# Designing a helical minibinder against MsrA

How does a binder cover a surface that is greasy and polar at once? The site considered here, on the bacterial peptide methionine sulfoxide reductase MsrA, mixes tyrosine and tryptophan rings with charged loops. Rings reward close packing, but hydroxyls and charges that lose their water need new partners.

Target sequence: MARERRIDFHPGVVPSNRTGSSVDSLVERIREDALARGHDLFLFGAACFWSPESEFRLIPGVIAKAVGFSGGHVAEPNYYTVCNGNTGHAEVVLVEFDPAVISYSELVDAFFAAHDASHWEKDYQYRSAIFVYDDAQSAVAERTVETRRARGHKVKTEVTDATAFWPAEDYHQQYYEKRGLAKPVGKPGLF

Starting binder, 90 residues: RRRRELTEEEVLQIFGEMKEFLHFLRRLARKYFGDEVDIDDDDELAEYYIKLLSENSDKLDEHDKEILEFMREDYLELKERLREHERRRR

A model of the two together, with the target as the first chain:
Amino acid sequence: MARERRIDFHPGVVPSNRTGSSVDSLVERIREDALARGHDLFLFGAACFWSPESEFRLIPGVIAKAVGFSGGHVAEPNYYTVCNGNTGHAEVVLVEFDPAVISYSELVDAFFAAHDASHWEKDYQYRSAIFVYDDAQSAVAERTVETRRARGHKVKTEVTDATAFWPAEDYHQQYYEKRGLAKPVGKPGLF
Amino acid sequence: RRRRELTEEEVLQIFGEMKEFLHFLRRLARKYFGDEVDIDDDDELAEYYIKLLSENSDKLDEHDKEILEFMREDYLELKERLREHERRRR
């Protein structure tokens, strides 16, 4: 069973003032590390990140997850600044998964099952969003949105290129698990 | 007893946590009852959702009920911390 903290994300900080560092380089390194492990990443926002973090942990093929902020223009955000400022960040869950067990397309389906994508959130930080790491992910996400709309679903989900993932404070990680509110892992039909 | 005065950062953190709770309530209300209310005040909106969900608790699955009960208690604790803070400033 994967641990919730197995993902070795940069500790919430893009290296400021370091020569040669950039947001694009940090984004590439996070995904390259997952690919080197034989895995890939799924990055999404689905309102408050507490519940979807707990729900995605139950999906076979999910190796690790973390909650944080992404999609905004402010570096080194924290919960306080995201809640009280115009950072542009969404609350997000970063999921590392084994594509031999579960596909990106199946994770996009799980994303839509885990929240109401038909509603516009008053606070931008809670927006429904899929942040894609390449054209293949973009094509899958966009096709799923198109298919759902063709079937009559309202879909407010933003599909956009992934940027840096900034881990949220430890208080927010595994919020349900730490409070005894998480469903048991490893029993089919108990999720 | 809560003897230590809250810092401004701690007060703002509490407001952020209460906002997160409101969005949890909203998500839960949408799951069981659909989209519904145009209430601008966050406290009034939270109280509306708490009432709605508590009065219909037998319609919620057991896991959602457990989370709602915990979150409601946490919300009350946060409000009490703010009330004590305001009282100490007098």
């Amino acid at each position: 069973m994967a641990r919730e903290r197995r993902i070795d994300f940069h500790p919430g900080v893009v290296p400021s003032n370091r020569t040669g560092s950039s947001v694009d380089s940090l984004v590439e390194r996070i995904r390259e590390d997952a690919l080197a492990r034989g895995h890939d990443l799924f990055l999404f926002g689905a309102a408050c990140f507490w519940s979807p973090e707990s729900e995605f942990r139950l999906i076979p093929g999910v190796i690790a997850k973390a909650v944080g902020f992404s999609g905004g223009h402010v570096a080194e955000p924290n919960y306080y600044t995201v809640c009280n400022g115009n950072t542009g960040h969404a609350e997000v869950v970063l999921v590392e998964f084994d594509p031999a067990v579960i596909s990106y397309s199946e994770l996009v389906d799980a994303f839509f099952a885990a929240h109401d994508a038909s509603h516009w959130e008053k606070d931008y930080q809670y927006r429904s969003a899929i942040f894609v790491y390449d054209d293949a992910q973009s094509a899958v996400a966009e096709r799923t949105v198109e298919t759902r709309r063709a079937r009559g679903h309202k879909v407010k989900t933003e599909v956009t290129d992934a940027t840096a993932f900034w881990p949220a404070e430890d208080y927010h990680q595994q919020y349900y698990e730490k409070r005894g509110l998480a469903k048991p892992v490893g029993k089919p039909g108990l999720f | 007893r809560r003897r230590r005065e809250l810092t401004e950062e701690e007060v703002l953190q509490i407001f952020g946590e209460m906002k997160e709770f409101l969005h949890f309530l909203r998500r839960l209300a949408r799951k069981y009852f659909g989209d519904e209310v145009d209430i601008d005040d966050d406290d009034e909106l939270a109280e509306y959702y708490i009432k709605l969900l508590s009065e219909n608790s037998d319609k919620l699955d057991e896991h959602d009920k457990e989370i709602l009960e915990f979150m409601r208690e946490d919300y009350l604790e946060l409000k009490e911390r703010l009330r004590e803070h305001e009282r100490r400033r007098r």

All structures and binding outcomes here are computational predictions, not laboratory measurements. The binder meets the target mainly through helices 1 and 3. Each trial edits the binder and is compared with the current lead, the best design up to that point.

## Trial 1: Q13E/F70Y

Q13, in helix 1, grazes target Y79, Y80 and H172, while F70, in helix 3, packs against target R179 and L181. The pair seems not to matter for predicted binding and is not kept. E13 remains marginal and Y70 packs as the phenylalanine does, which probably explains the tie.

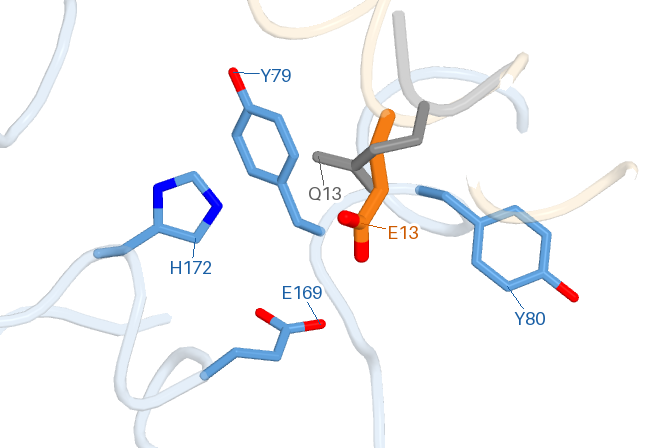
Q13E near target Y79, Y80 and H172, with the old side chain gray, the new one orange and target residues blue. Each close-up shows one of several predicted models, with close polar atoms joined by dashes; the discussion ignores those that don't recur across predictions.

## Trial 2: G16V/E20L/R27I

All three positions lie in helix 1. G16 makes a backbone hydrogen bond to target Y79. E20 lies against target C48, W50 and Y126 and hydrogen-bonds to Y79 and Y126, despite the like charge of target E91 nearby. R27 bonds to the backbone of target A114 and rests on H115.

Swapping in these edits is expected to leave a weaker binder, so they are dropped. V16 packs on target Y79 and Y80, L20 on W50 and Y79, and I27 only brushes A47. The hydrogen bonds of all three positions are gone, and packing apparently cannot replace them.

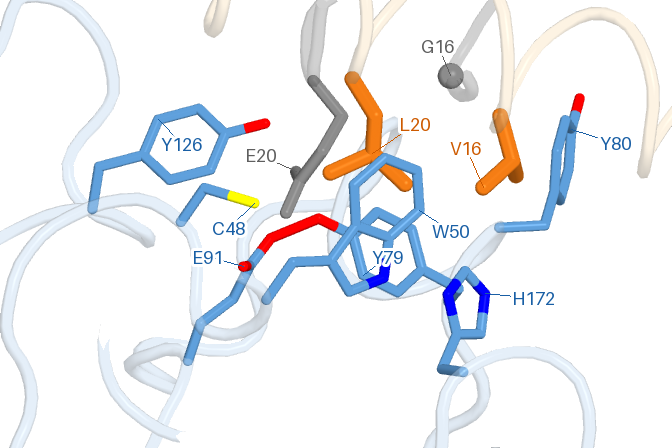
E20L and G16V among target C48, W50, Y79, Y80 and Y126.

## Trial 3: E20I/R30E

E20 bridges two target tyrosines, and R30, further along helix 1, packs on target D116 and H119 and hydrogen-bonds to the latter. In the computational screen, this pair weakens binding and is discarded. The pose shifts: I20 packs on target C48, W50 and Y79 without hydrogen bonds, and E30 hardly reaches H119. Lost bonds and an acid placed near target D116 are both plausible costs.

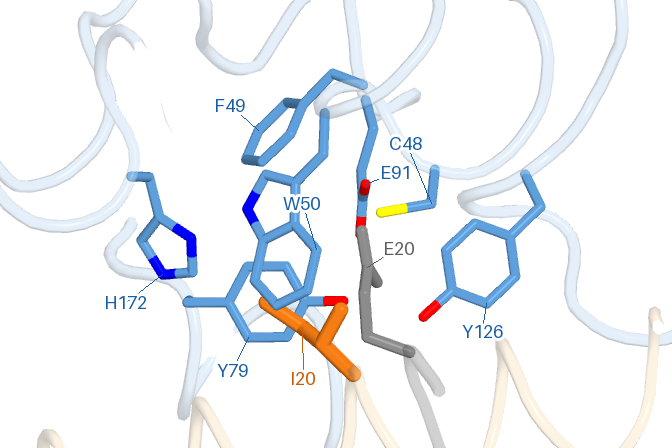
E20I beside target C48, W50, Y79 and Y126.

## Trial 4: H23S/D35E

H23, in helix 1, hydrogen-bonds to target E121 and packs on Y126; loop residue D35 has no lasting target contact. The pair seems to help predicted binding and enters the current lead. S23 still touches target Y126, E35 stays clear, and binder K19 gains hydrogen bonds to target Q125 and the C83 backbone. A smaller residue at 23 may let the helix settle better, although neither edit is tried alone.

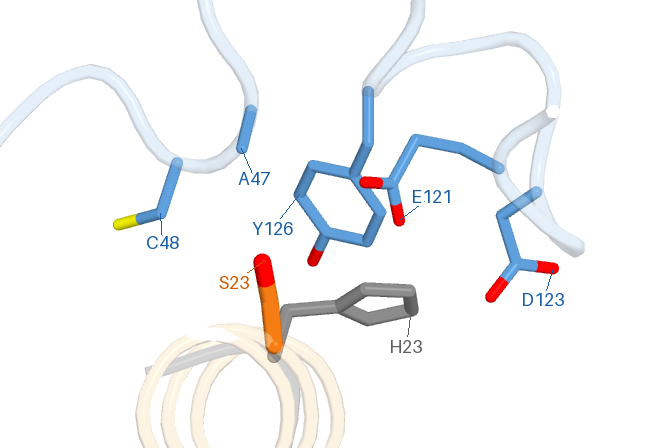
H23S near target C48, E121, D123 and Y126.

## Trial 5: L12K/E20L

L12, in helix 1, rests on target Y80, and E20 holds its hydrogen bonds to target Y79 and Y126. Swapping in lysine and leucine is predicted to leave a far weaker binder, and the current lead stands. No reliable pose emerges, so there are no new contacts to read. Removing the glutamate is a recurring suspect, perhaps compounded by charging a hydrophobic position.

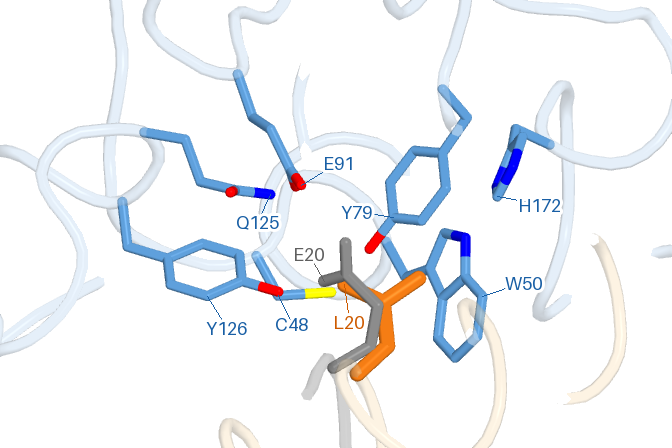
E20L with target W50, Y79, E91 and Y126.

## Trial 6: E17I/E66F

E17, in helix 1, both packs on and hydrogen-bonds to target Y171; E66, in helix 3, lies against target L181. The screen predicts weaker binding, and neither edit is kept. I17 retains the packing and makes a backbone bond to target Y79, but loses the bond to Y171. F66 finds no partner beyond target L181, so the added hydrophobic surface may bring little in return.

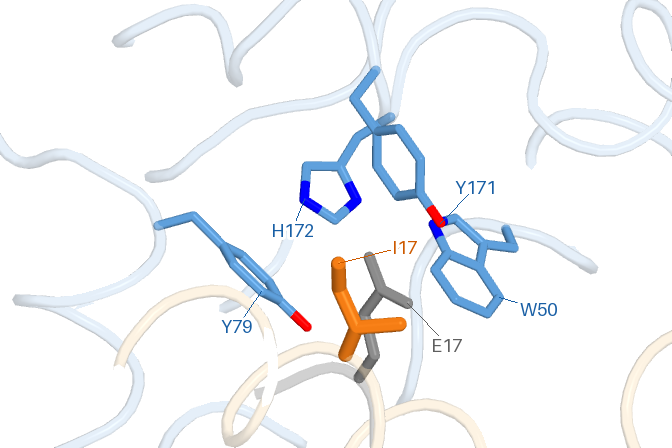
E17I near target W50, Y79, Y171 and H172.

## Trial 7: L12E/E17R/R27H

L12 touches target Y80, E17 bonds to target Y171, and R27 now only grazes target S51. The combination seems to hurt predicted binding and is set aside. E12 and R17 keep their predecessors' partners, and H27 brushes target A114. Elsewhere, binder E9 stops packing on target Y80, and binder K19 on target D123. These indirect losses may matter, since the edited positions explain little.

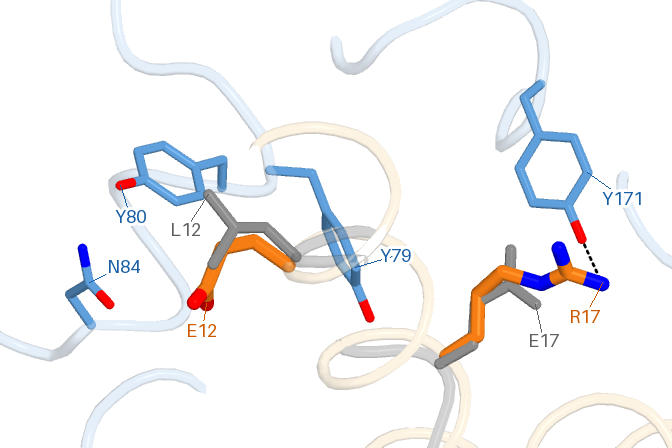
E17R and L12E near target Y79, Y80 and Y171.

## Trial 8: L12M/E17A

Again the starting contacts are L12 on target Y80 and E17 on target Y171. Swapping in this pair should, by prediction, leave a weaker binder, so it is dropped. M12 still packs on target Y80, but A17 scarcely reaches W50 or Y171, and binder K19 loses its bond to the target C83 backbone. Alanine probably leaves this aromatic patch underfilled.

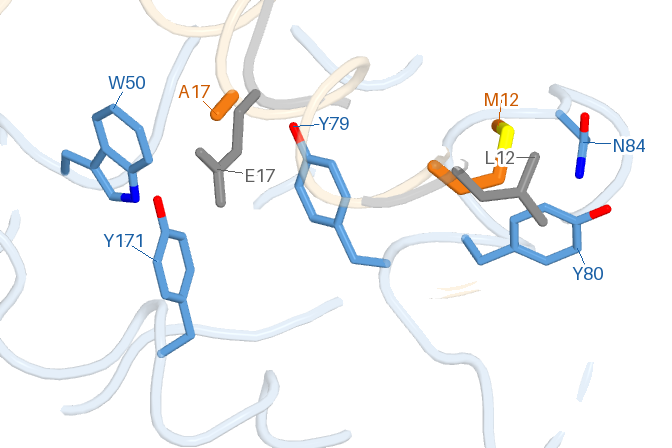
E17A and L12M near target W50, Y80 and Y171.

## Trial 9: K19D/H63I

K19, in helix 1, forms a salt bridge with target D123 and hydrogen-bonds to C83, Q125 and Y126. H63, in helix 3, bonds to the backbone of target L181 and packs on K183. In the screen, predicted binding falls sharply, and the edits are discarded. The complex has no dependable pose. Aspartate facing target D123 would turn attraction into repulsion, though losing the histidine's bond could also contribute.

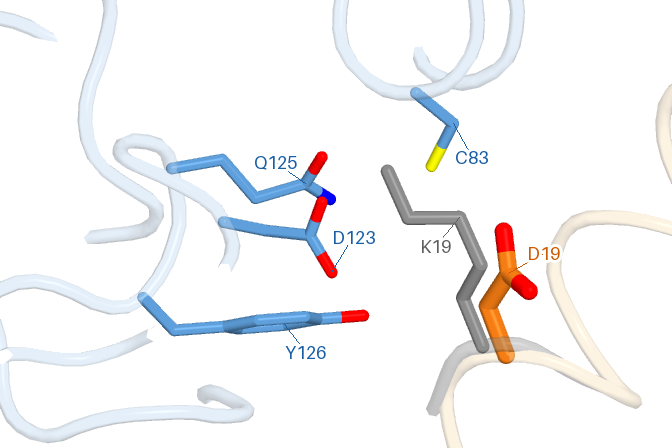
K19D laid onto the current lead's pose, beside target C83, D123, Q125 and Y126.

## Trial 10: E17D/F70Y

E17 engages target Y171, while F70 lies on target R179 and L181. This pair seems to help predicted binding and is carried forward. D17 hydrogen-bonds to both target Y79 and Y171, Y70 adds a bond to target R179, and binder S23 gains one to the target C48 backbone. The richer network likely helps. F70Y was part of a tie in trial 1, which hints at D17 without isolating it.

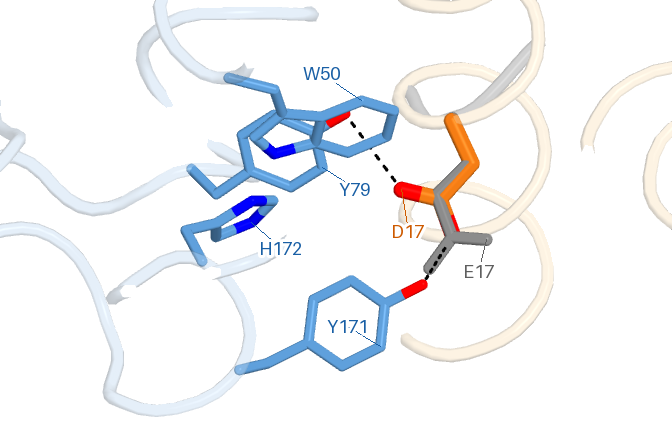
E17D among target W50, Y79, Y171 and H172.

## Trial 11: L12I/D17F

L12 packs on target Y80, and D17 links target Y79 and Y171. Swapping in isoleucine and phenylalanine is expected to leave a stronger binder, which becomes the current lead. I12 only skims target Y80, but F17 packs on target W50, and binder F15 settles onto target Y80 and C83. Ring packing may outweigh the lost hydrogen bonds, so position 17 evidently need not be polar.

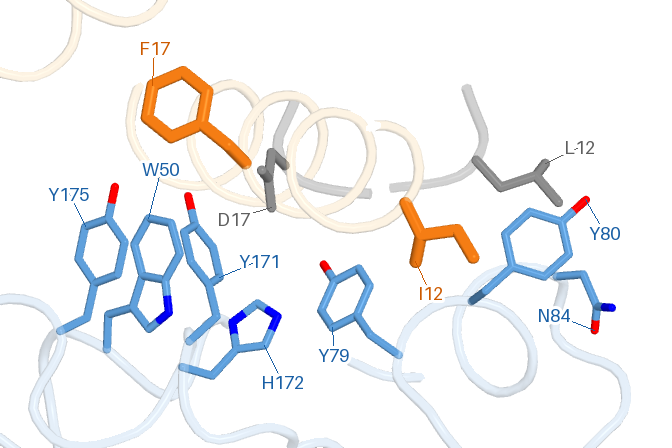
D17F and L12I near target W50, Y79, Y80 and Y171.

## Trial 12: I12L/Q13R/K19Y

I12 skims target Y80, Q13 rests on target Y171, and K19 pairs with target D123 while packing on Y79, C83 and Y126. The screen predicts much weaker binding, and the current lead is unchanged. L12 and R13 pack on the same partners as before. Y19 still lies against target Y79 and C83 but cannot form the salt bridge. Together with trial 9, this suggests that the positive charge matters.

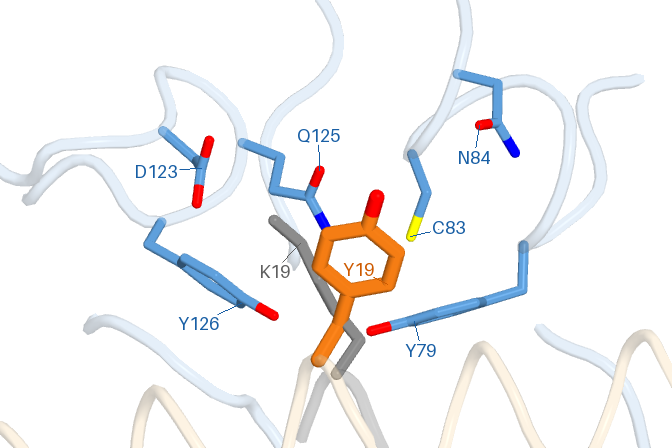
K19Y beside target Y79, C83, D123 and Y126.

## Trial 13: F17H/E20D

F17 sits on target W50, and E20 both packs on and bonds to target Y79 and Y126. The pair seems to hurt predicted binding badly and is dropped. Yet H17 keeps target W50 and adds bonds to Y171 and Y175, while D20 retains both tyrosine bonds, losing only its packing on Y126. Contacts hardly explain so large a fall. A shorter acid or a more polar ring may simply fit less well.

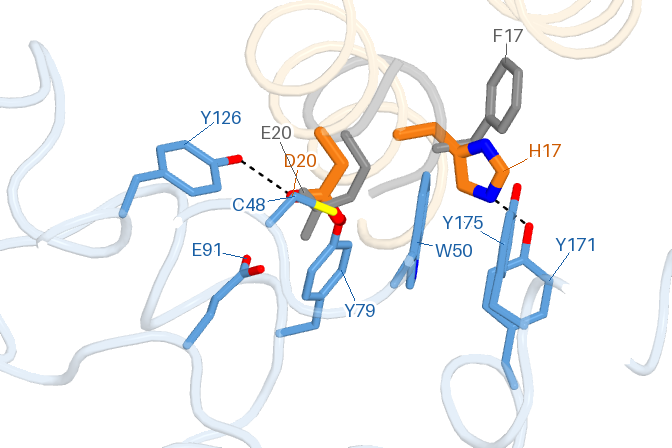
E20D and F17H among target W50, Y79, Y126, Y171 and Y175.

## Trial 14: F15M/R27F/R30L

In helix 1, F15 covers target Y79, Y80 and C83, R27 grazes target S51 and Y176, and R30 forms a salt bridge with target D116 and a hydrogen bond to H119. Swapping in all three edits gives a weaker binder in the prediction, so none is kept. M15 loses steady contact, F27 packs on target H115, and L30 touches D116 and H119 without polar bonds. Lost ring packing and lost charge pairing are both likely costs.

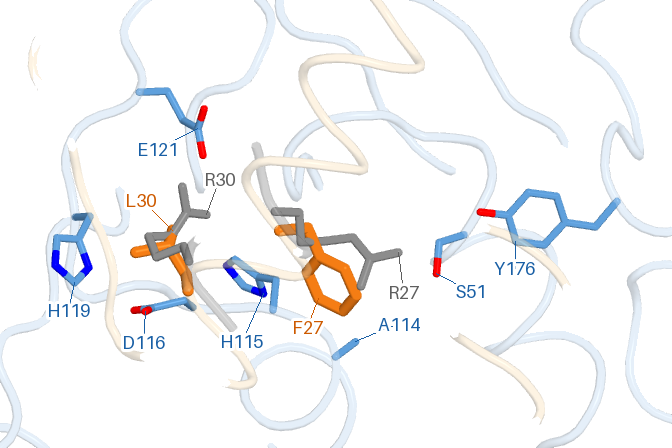
R30L and R27F near target H115, D116, H119 and E121.

## Trial 15: Q13E/F24E/D74E

Q13 packs on target Y171. F24, in helix 1, barely meets target Y176, and D74, in helix 3, barely meets target Y175. The screen predicts stronger binding, and all three edits join the current lead. E24 packs on target C48 and hydrogen-bonds to Y176, E13 moves to target Y80, and E74 makes no lasting contact. Binder I12 gains packing on target Y80 and C83 as F15 gives it up. The new bond from E24 is a plausible contributor.

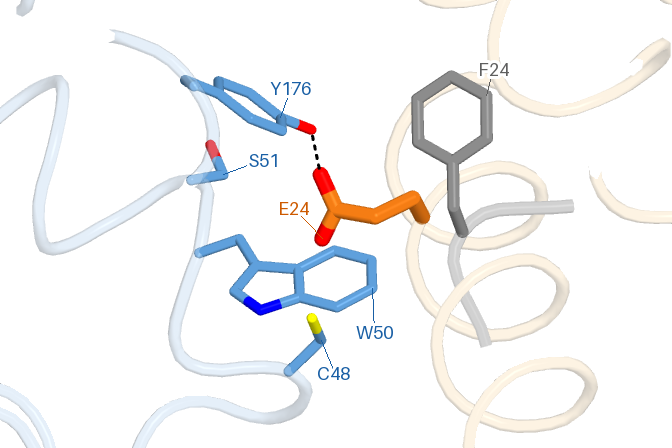
F24E near target C48, W50, S51 and Y176.

## Trial 16: I12V/Y70V

I12 lies against target Y80, C83 and N84. Y70 hydrogen-bonds to target Y175 and R179 and also packs on L181. The pair seems not to matter for predicted binding, and the current lead stays. V12 keeps the same partners, whereas V70 retains only target L181. The tyrosine's bonds may be worth little, or new packing of binder E13 on target Y79 may compensate.

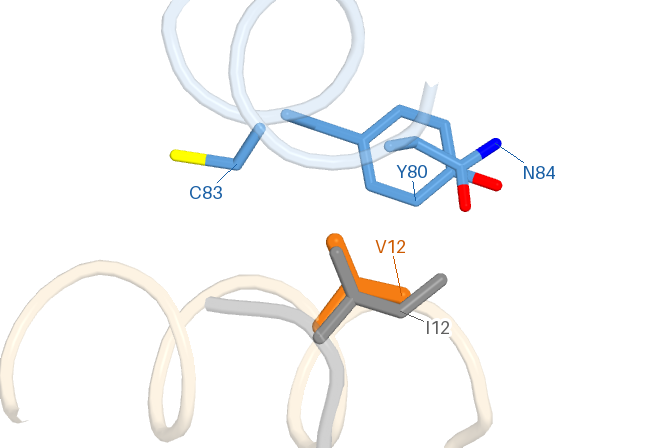
I12V against target Y80, C83 and N84.

## Trial 17: E24M/E36D

E24 touches target C48 and bonds to Y176, and loop residue E36 rests on target H119. Swapping in this pair is predicted to leave a weaker binder, so it is not kept. M24 only grazes target Y176, and D36 loses steady contact. Like phenylalanine, methionine cannot reproduce the glutamate's hydrogen bond, although the shortened side chain at 36 may share the blame.

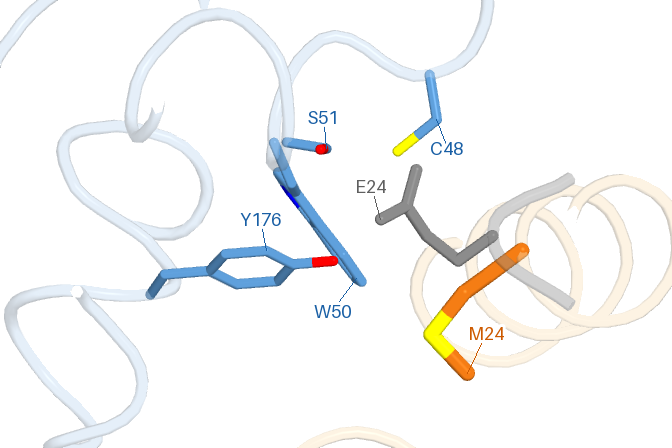
E24M near target C48, W50, S51 and Y176.

## What this target wants from a binder

The best design overall comes from trial 15. It carries L12I, Q13E, E17F, H23S, F24E, D35E, F70Y and D74E, has a confidently modelled interface, and is predicted to bind far better than the start.

Final binder: RRRRELTEEEVIEIFGFMKEFLSELRRLARKYFGEEVDIDDDDELAEYYIKLLSENSDKLDEHDKEILEYMREEYLELKERLREHERRRR

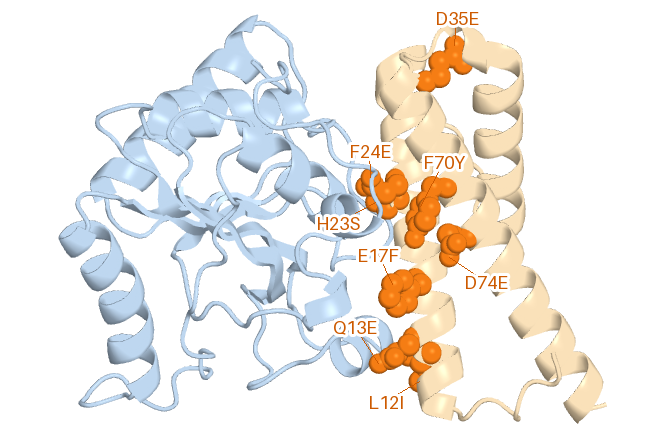
The final complex, with the target pale blue, the binder pale orange and side chains that differ from the start shown as orange spheres.

Because edits always come in groups, single-position preferences are inferences. The predictions favor an interface carried by helix 1, with glutamate at 20 bonding to target Y79 and Y126, and lysine at 19 pairing with target D123. Every variant replacing either fares worse, even one with aspartate at 20. They also favor phenylalanine at 17 against target W50 and its neighboring rings, small serine at 23, and glutamate at 24 reaching target Y176.

At the edges, the predictions favor isoleucine or valine at 12 against target Y80, and arginines at 27 and 30, the latter facing target D116 and E121. Helix 3 adds packing through I67 and M71 around target Y176, while position 70 appears tolerant.

The changes to avoid are charge at 12, loss of positive charge at 19 or 30, and hydrophobic replacements for the glutamates at 20 and 24. Aromatic as this site is, the predictions favor a binder that also supplies partners for its hydroxyls and charges.